# Nanobody binding at the strand surface of a Nonomuraea subtilisin inhibitor domain

The surface covered by this nanobody consisted mainly of β-strands, with a few neighboring loop residues, on a subtilisin inhibitor domain-containing protein from Nonomuraea. It mixed charged side chains with valines, threonines and a tryptophan. All structures and changes in binding described here were computed, not measured.

Target sequence: MRAIKILALTGAFMMAATAPALAEQRPRSSLKVAVTVADTAKTVRLTCDRDGGDHPTPRAACRLLRAVKGRPARLEVRKNPICTKEFRPHTVEIWGAWRGKPVRFTKTYSNACLMKAAGGAVFTL

Starting nanobody: QLQLVESGGGLVQAGGSMRLSCAASRNIRNDVLGWHRQAPGKQRELVAKIFDDFTRYADSVKGRFTISRDNTKNTVYLQMNSLKVEDTAVYYCAANESGEWKLYWGQGTQVTVSS

Predicted structure:
Amino acid sequence: MRAIKILALTGAFMMAATAPALAEQRPRSSLKVAVTVADTAKTVRLTCDRDGGDHPTPRAACRLLRAVKGRPARLEVRKNPICTKEFRPHTVEIWGAWRGKPVRFTKTYSNACLMKAAGGAVFTL
Amino acid sequence: QLQLVESGGGLVQAGGSMRLSCAASRNIRNDVLGWHRQAPGKQRELVAKIFDDFTRYADSVKGRFTISRDNTKNTVYLQMNSLKVEDTAVYYCAANESGEWKLYWGQGTQVTVSS
């Protein structure tokens, strides 16, 4: 008679909690900023409240936008700027979302000095 | 070092449809892509652009034109519906890598809309 030893394996029962799928989240404040001069342009990604993107100065830009509650038309960094009278139009476009709400802005400035006086770091690409 | 080649232009009757294609010589995932047009005697104007999941259209083409891209084919498209005689122009593909002051242009393709 062969003795059969039955080894009972009591495995620890781990309650498998299904972790929620980690989705990549886009920032709620995610903007594109474009400056067009003649036949060339530069466009950057700007995120805020996680200040970043490929904007050259995202922290300074986001600070200015927060001060105007994400409304680029209200940007006026320098009042009464002293600028040359050079006529070299710079067109600024901003589009995307600010804290979940749509943003769309377009304005043409007579030159770079007037553009920078209005938007400061936000328009300085 | 980006080359852009447009195709799909030609003659079409008003009310008709046409699709333009623009083949890029490299991956365009990080580029701002656009279509511009220049009618005789007019300045070149933006028609549509796409960057990430955002699109923008000129008011004159909203609801009629659709920009899209296929990154696996390095290609950007302009679907033009309900064409008007006023849409007659040379259409140019344009690309600009995000963060750069460098705008690349295609050679253009003629679109002629006859009444």

Numbering ran sequentially along each chain, not by an antibody scheme. Each variant was made from and compared with the best design so far, called the reference.

## CDR2 and CDR1 near the target's charged residues

R56L replaced a CDR2 arginine that formed a salt bridge with target Glu93. Predicted binding was improved, and the variant became the reference. Leu56 lay against target Trp95 and Arg104, while binder Phe54 stopped packing on Trp95. Nonpolar contact with the tryptophan probably outweighed the salt bridge, and removing a positive charge near Arg104 may also have helped.

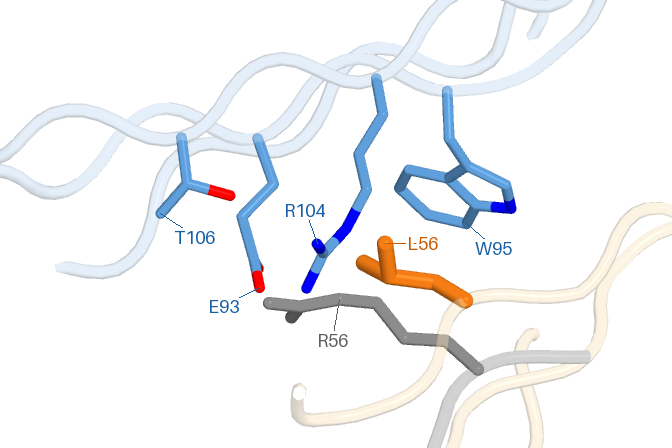
R56L beside target Glu93, Trp95 and Arg104, with the old side chain in gray, the new one in orange and target residues in blue. The close-ups each come from a single predicted structure, whose polar contacts are dashed; the text counts only contacts that most of the models share.

R29I changed a CDR1 arginine that only grazed target Arg45. Computed binding was essentially unchanged, so Arg29 stayed. The isoleucine made equally little contact, which suggested that this side chain contributed little.

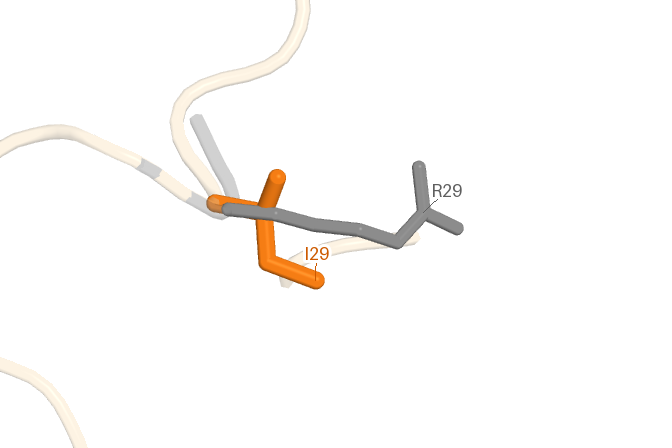
R29I, with no target residue close enough to be drawn.

Next to it, N30W replaced an asparagine that hydrogen-bonded to target Arg45. The variant was a far poorer predicted binder and was dropped. Trp30 lost the bond and hardly touched the arginine. The site appeared to suit a small polar group, with no useful packing available for a large ring.

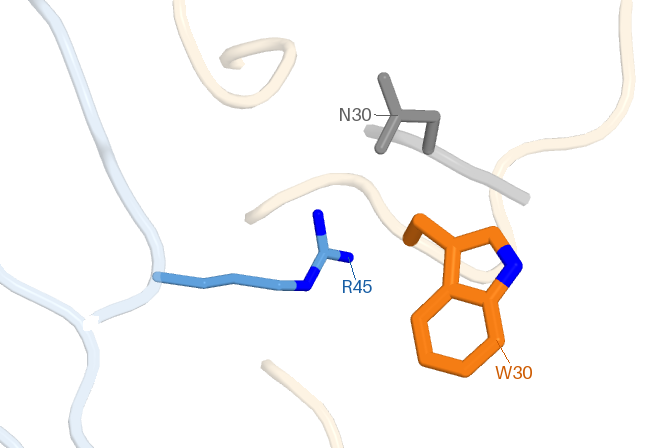
N30W beside target Arg45.

## CDR3 and CDR2 along the target's Thr43 strand

G99Y put a tyrosine in place of a CDR3 glycine whose backbone hydrogen-bonded to the backbone of target Thr43. Computed binding went down sharply, and the glycine was retained. The nanobody could no longer be placed on the target with confidence, so its contacts were unknown. One possibility was that the rigid ring did not fit beside the paired backbones.

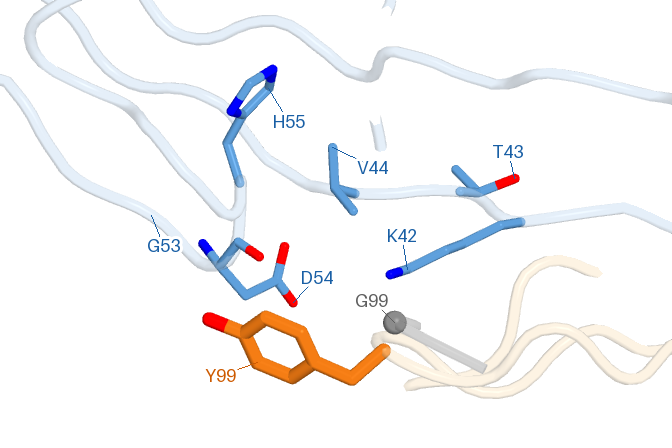
G99Y with target Lys42, Thr43, Val44 and Asp54.

In CDR2, F51V shortened a side chain that rested on target Lys32, Thr43 and Arg45. This variant scored below the reference and was set aside. Val51 touched target Lys32 and Trp95 but no longer reached Thr43 or Arg45, and binder Asn30 lost its hydrogen bond. Other contacts shifted in both directions, including a new backbone bond between binder Lys102 and target Ala41. The phenyl ring probably bridged a stretch of surface that valine was too short to cover.

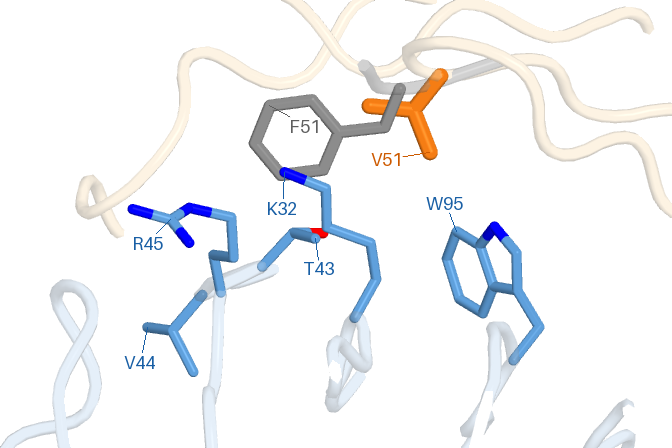
F51V among target Lys32, Thr43, Arg45 and Trp95.

W101K exchanged the CDR3 tryptophan that covered target Val35, Val37, Thr40, Ala41 and Lys42. Predicted binding was reduced, and Trp101 remained. Of those partners the lysine kept only Lys42, and binder Asn96 lost a hydrogen bond to target Thr43. A narrow, charged chain was presumably a poor cover for this largely nonpolar patch, especially beside another lysine.

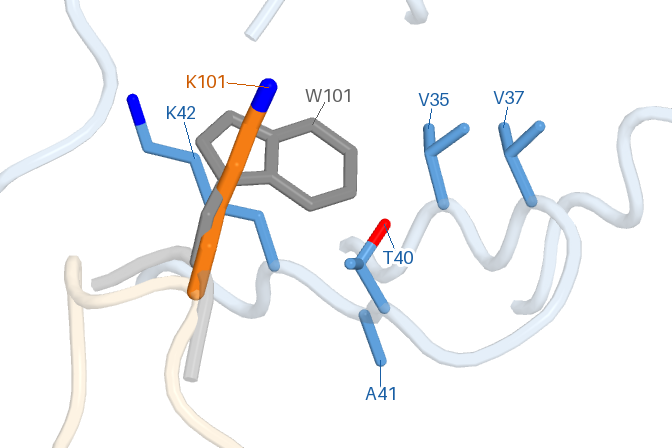
W101K over target Val35, Val37, Thr40, Ala41 and Lys42.

## CDR2 beside the target's Trp95

F54S removed a ring that lay against target Lys32 and Gly96, at a position that also made a backbone hydrogen bond to target Trp95. Computed binding went up, and the mutation joined R56L in the reference. Ser54 made only faint contact with the same residues, so the contacts did not explain the gain. A small polar residue may have suited the CDR2 turn better than a bulky hydrophobic one.

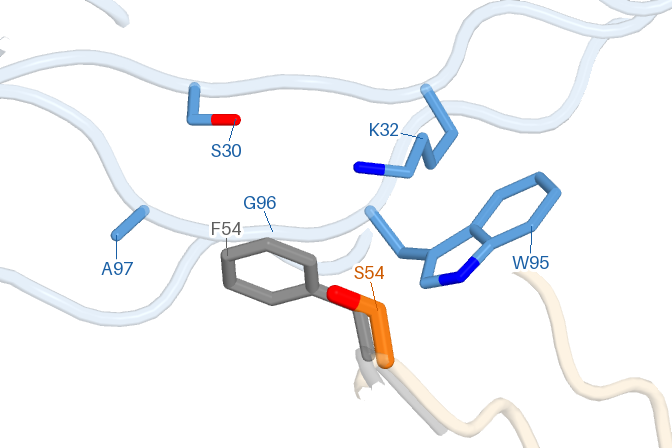
F54S near target Lys32, Trp95 and Gly96.

T55P altered the adjacent threonine, which just brushed target Trp95. The result was a better predicted binder, and Pro55 was carried forward. Its contact with Trp95 was as slight as before. Because proline restricts the backbone, it may have steadied the loop in its bound shape.

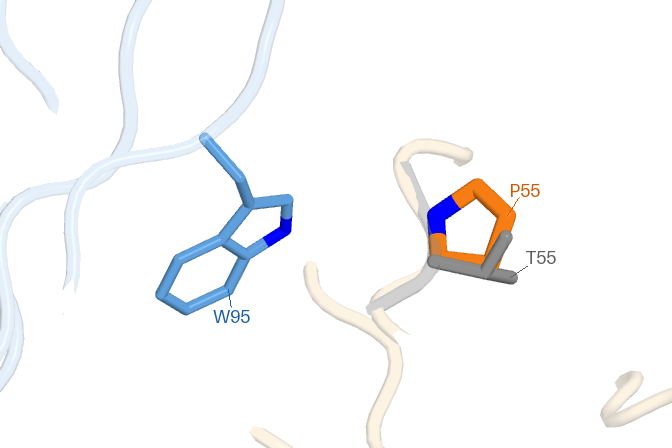
T55P next to target Trp95.

## Polar contacts and the rim of the interface

E100Q neutralized a CDR3 glutamate that was marginally in contact with target Ala41 and Lys42. The variant scored level with the reference and was not adopted. Gln100 stayed just as peripheral, so the negative charge had apparently gained little from the nearby lysine.

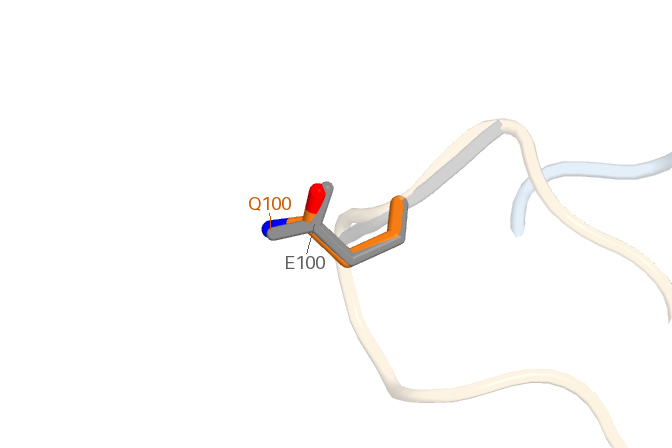
E100Q, with no target residue within drawing distance.

D52E+L56E+Y57F+N96H changed CDR2 and CDR3 together. Binder Asp52 had formed salt bridges with target Lys32 and Arg45, and Leu56 had rested on target Glu93, Trp95 and Arg104. Tyr57 had made a backbone hydrogen bond to target Arg104, and Asn96 had hydrogen-bonded to target Ala41 and Thr43. Predicted binding was greatly reduced, and the set was discarded. No reliable binding geometry emerged. Glu56 may have been repelled by target Glu93, or His96 may have disrupted the asparagine's bonds, but no mutation could be singled out.

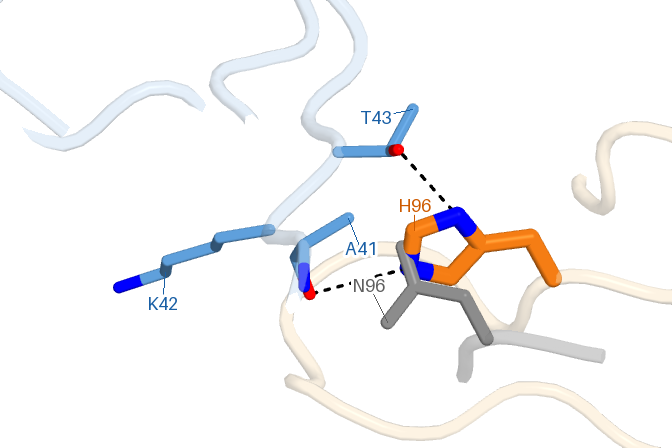
N96H with target Ala41, Lys42 and Thr43.

R29I was tried again on the updated reference, where Arg29 still only skimmed target Arg45. Predicted binding held steady, and the arginine was kept. Ile29 again made scant contact, so the intervening CDR2 changes seemed to have given it no new role.

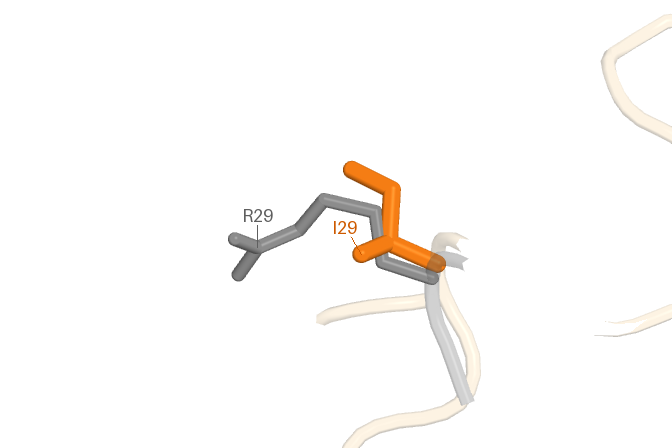
R29I, with no target residue near enough to appear.

N30I+D52R+N96S+G99S acted on several polar contacts: Asn30 with target Arg45, Asp52 with target Lys32 and Arg45, Asn96 with target Ala41 and Thr43, and the Gly99 backbone with target Thr43. The variant scored far below the reference and went no further. Ile30 and Ser96 had no stable contact with the target, and Arg52 placed a positive charge close to Arg45. Ser99 kept the backbone bond and added a hydrogen bond to target Asp54. Lost polar bonds and charge repulsion probably outweighed this and the bonds gained elsewhere, although their shares could not be separated.

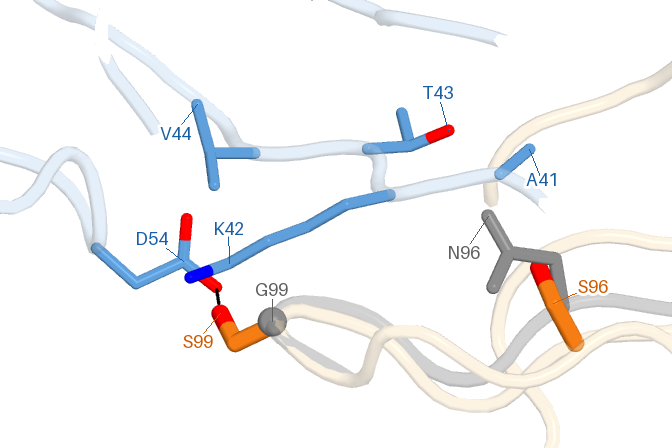
G99S+N96S near target Ala41, Thr43 and Asp54.

E100W placed a large aromatic group where the glutamate lightly touched target Ala41 and Lys42. Computed binding stayed about the same, and the reference stood. Trp100 engaged those residues no more closely, which suggested that the side chain pointed away from any useful surface.

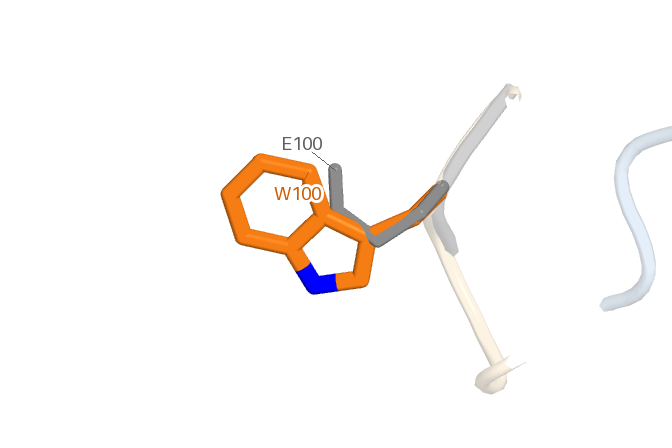
E100W, with no target residue close enough to show.

G99L added a side chain to the glycine that paired with the backbone of target Thr43. The variant was neither a better nor a poorer predicted binder, and Gly99 stayed. Leu99 preserved the backbone bond and packed against target Val44 and Asp54, while binder Leu103 reached target Asp39. However, binder Asn30 and Ser98 lost their hydrogen bonds to target Arg45 and Asp54, respectively, so gains and losses may have canceled. Glycine was therefore not essential, and the earlier result with tyrosine more likely reflected that ring's size or shape.

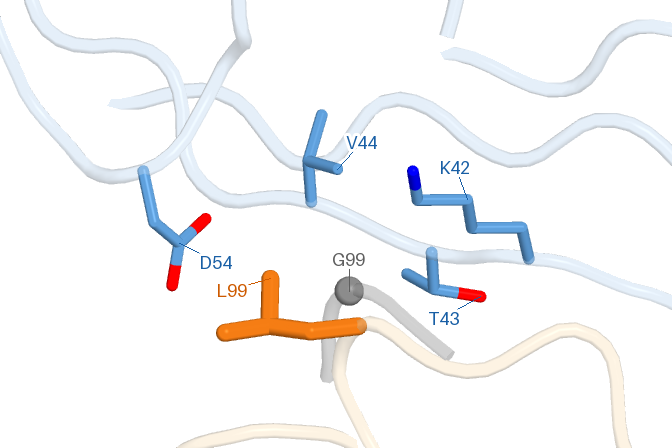
G99L alongside target Thr43, Val44 and Asp54.

## The loops around the target's Thr40 to Arg45

In V32A+E97P+E100Q+L103I, binder Val32 had packed on target Thr43 and Leu103 on target Thr40. Glu97 had lacked a steady partner, and Glu100 had grazed target Ala41 and Lys42. The combination scored above the reference and replaced it. Ala32 kept its contact, Pro97 lightly touched Thr43, Gln100 remained peripheral, and Ile103 covered Ala41 as well as Thr40. Binder Arg29 also gained a backbone hydrogen bond to target Arg45, and Phe51 reached target Val44. A stiffer CDR3 and a closer fit along the strand were plausible causes. E100Q alone had been neutral, and the other mutations were not tested separately, so the credit belonged to the set.

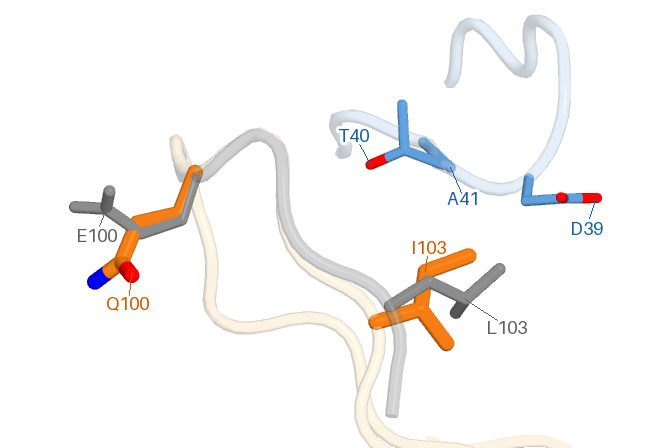
L103I+E100Q with target Asp39, Thr40 and Ala41.

K102F replaced a CDR3 lysine in slight contact with target Thr40 and Ala41. Predicted binding was effectively unchanged, and the mutation was left out. Phe102 made a backbone hydrogen bond to Thr40, but its ring found no packing partner, which may have been why it added nothing.

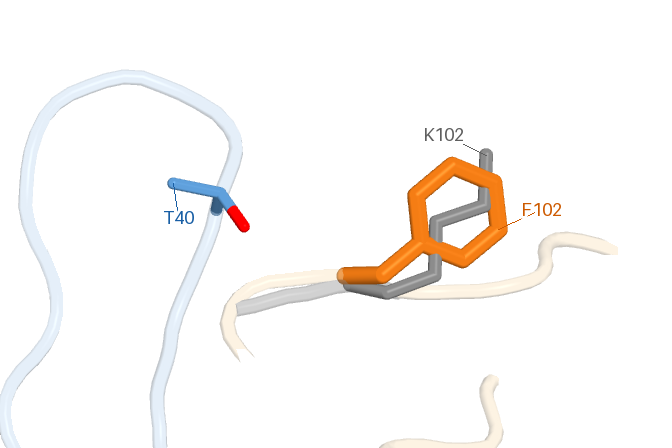
K102F beside target Thr40.

D31V changed a CDR1 aspartate that had no consistent contact with the target. It scored about even with the reference, which kept Asp31. The valine also failed to engage the target, and binder Phe51 lost its contact with target Val44 at no evident cost. Position 31 seemed to lie outside the working interface.

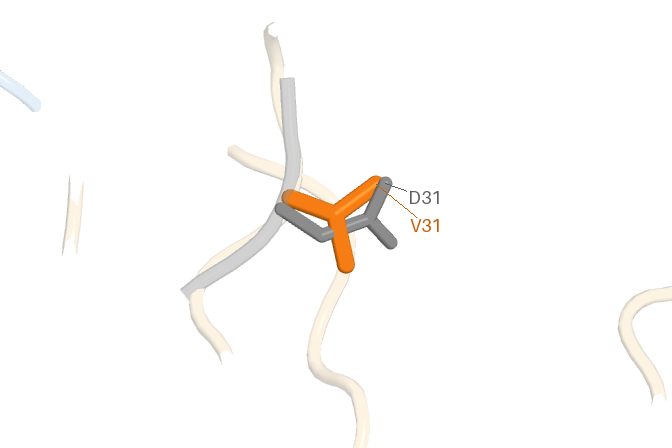
D31V, with no target residue in range to be drawn.

F51W+L56I+Y57R+W101P involved the main packing residues. Phe51 had covered target Lys32 and Thr43 through Arg45, and Leu56 had lain against target Glu93, Trp95 and Arg104. Tyr57 had made its backbone bond to Arg104, and Trp101 had spanned the patch around target Val35 and Val37. Computed binding went down steeply, and none of the mutations was retained. Trp51 and Arg57 kept their predecessors' contacts, and Ile56 lost only Glu93. Pro101 made a backbone bond with target Ala41 but gave up all of the tryptophan's packing. Binder Arg29 and Asn30 lost their bonds to target Arg45, while binder Arg44 gained a salt bridge with target Asp39. Uncovering the nonpolar patch was a likely contributor, in line with W101K, although this variant did not isolate it.

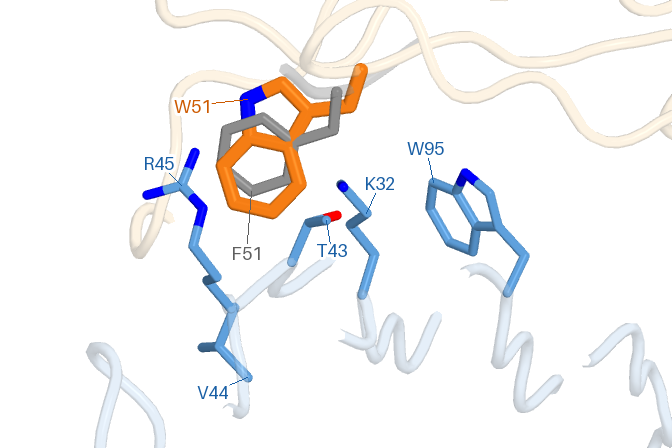
F51W among target Lys32, Thr43, Val44, Arg45 and Trp95.

## The interface as a whole

The best design carried V32A+F54S+T55P+R56L+E97P+E100Q+L103I. It was a far better predicted binder than the starting nanobody, and its interface was modeled with confidence.

Final nanobody: QLQLVESGGGLVQAGGSMRLSCAASRNIRNDALGWHRQAPGKQRELVAKIFDDSPLYADSVKGRFTISRDNTKNTVYLQMNSLKVEDTAVYYCAANPSGQWKIYWGQGTQVTVSS

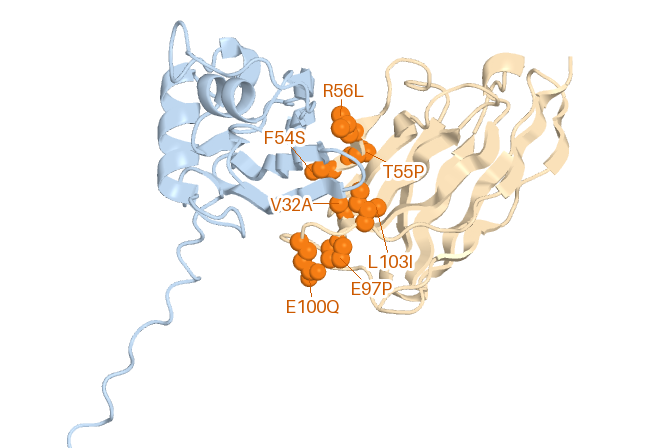
The final complex, with the target in pale blue, the binder in pale orange and the side chains that differ from the start as orange spheres.

The predictions favored a binder with broad nonpolar side chains across the strands: Trp101 on the patch around target Val35 and Val37, Phe51 between target Lys32 and Arg45, and leucine over arginine at position 56, against target Trp95 and Arg104. Short polar residues complemented them, with Asn30 bonding to target Arg45, acidic Asp52 facing target Lys32 and Arg45, and Asn96 and the backbone of residue 99 holding the Thr43 strand. Support for Asp52 and Asn96 came only from their contacts and from combined mutations, and the salt bridge from binder Lys49 to target Glu93 went untested.

Around this core, the predictions preferred a small serine at binder position 54 and proline at 55, along with Ala32, Pro97, Gln100 and Ile103 as a group. They disfavored tryptophan at 30, tyrosine at 99 and loss of the rings at 51 or 101, and probably also like charges facing target Arg45 or Glu93. Hydrophobic side chains at the peripheral binder positions 29, 31, 100 and 102 brought no computed benefit.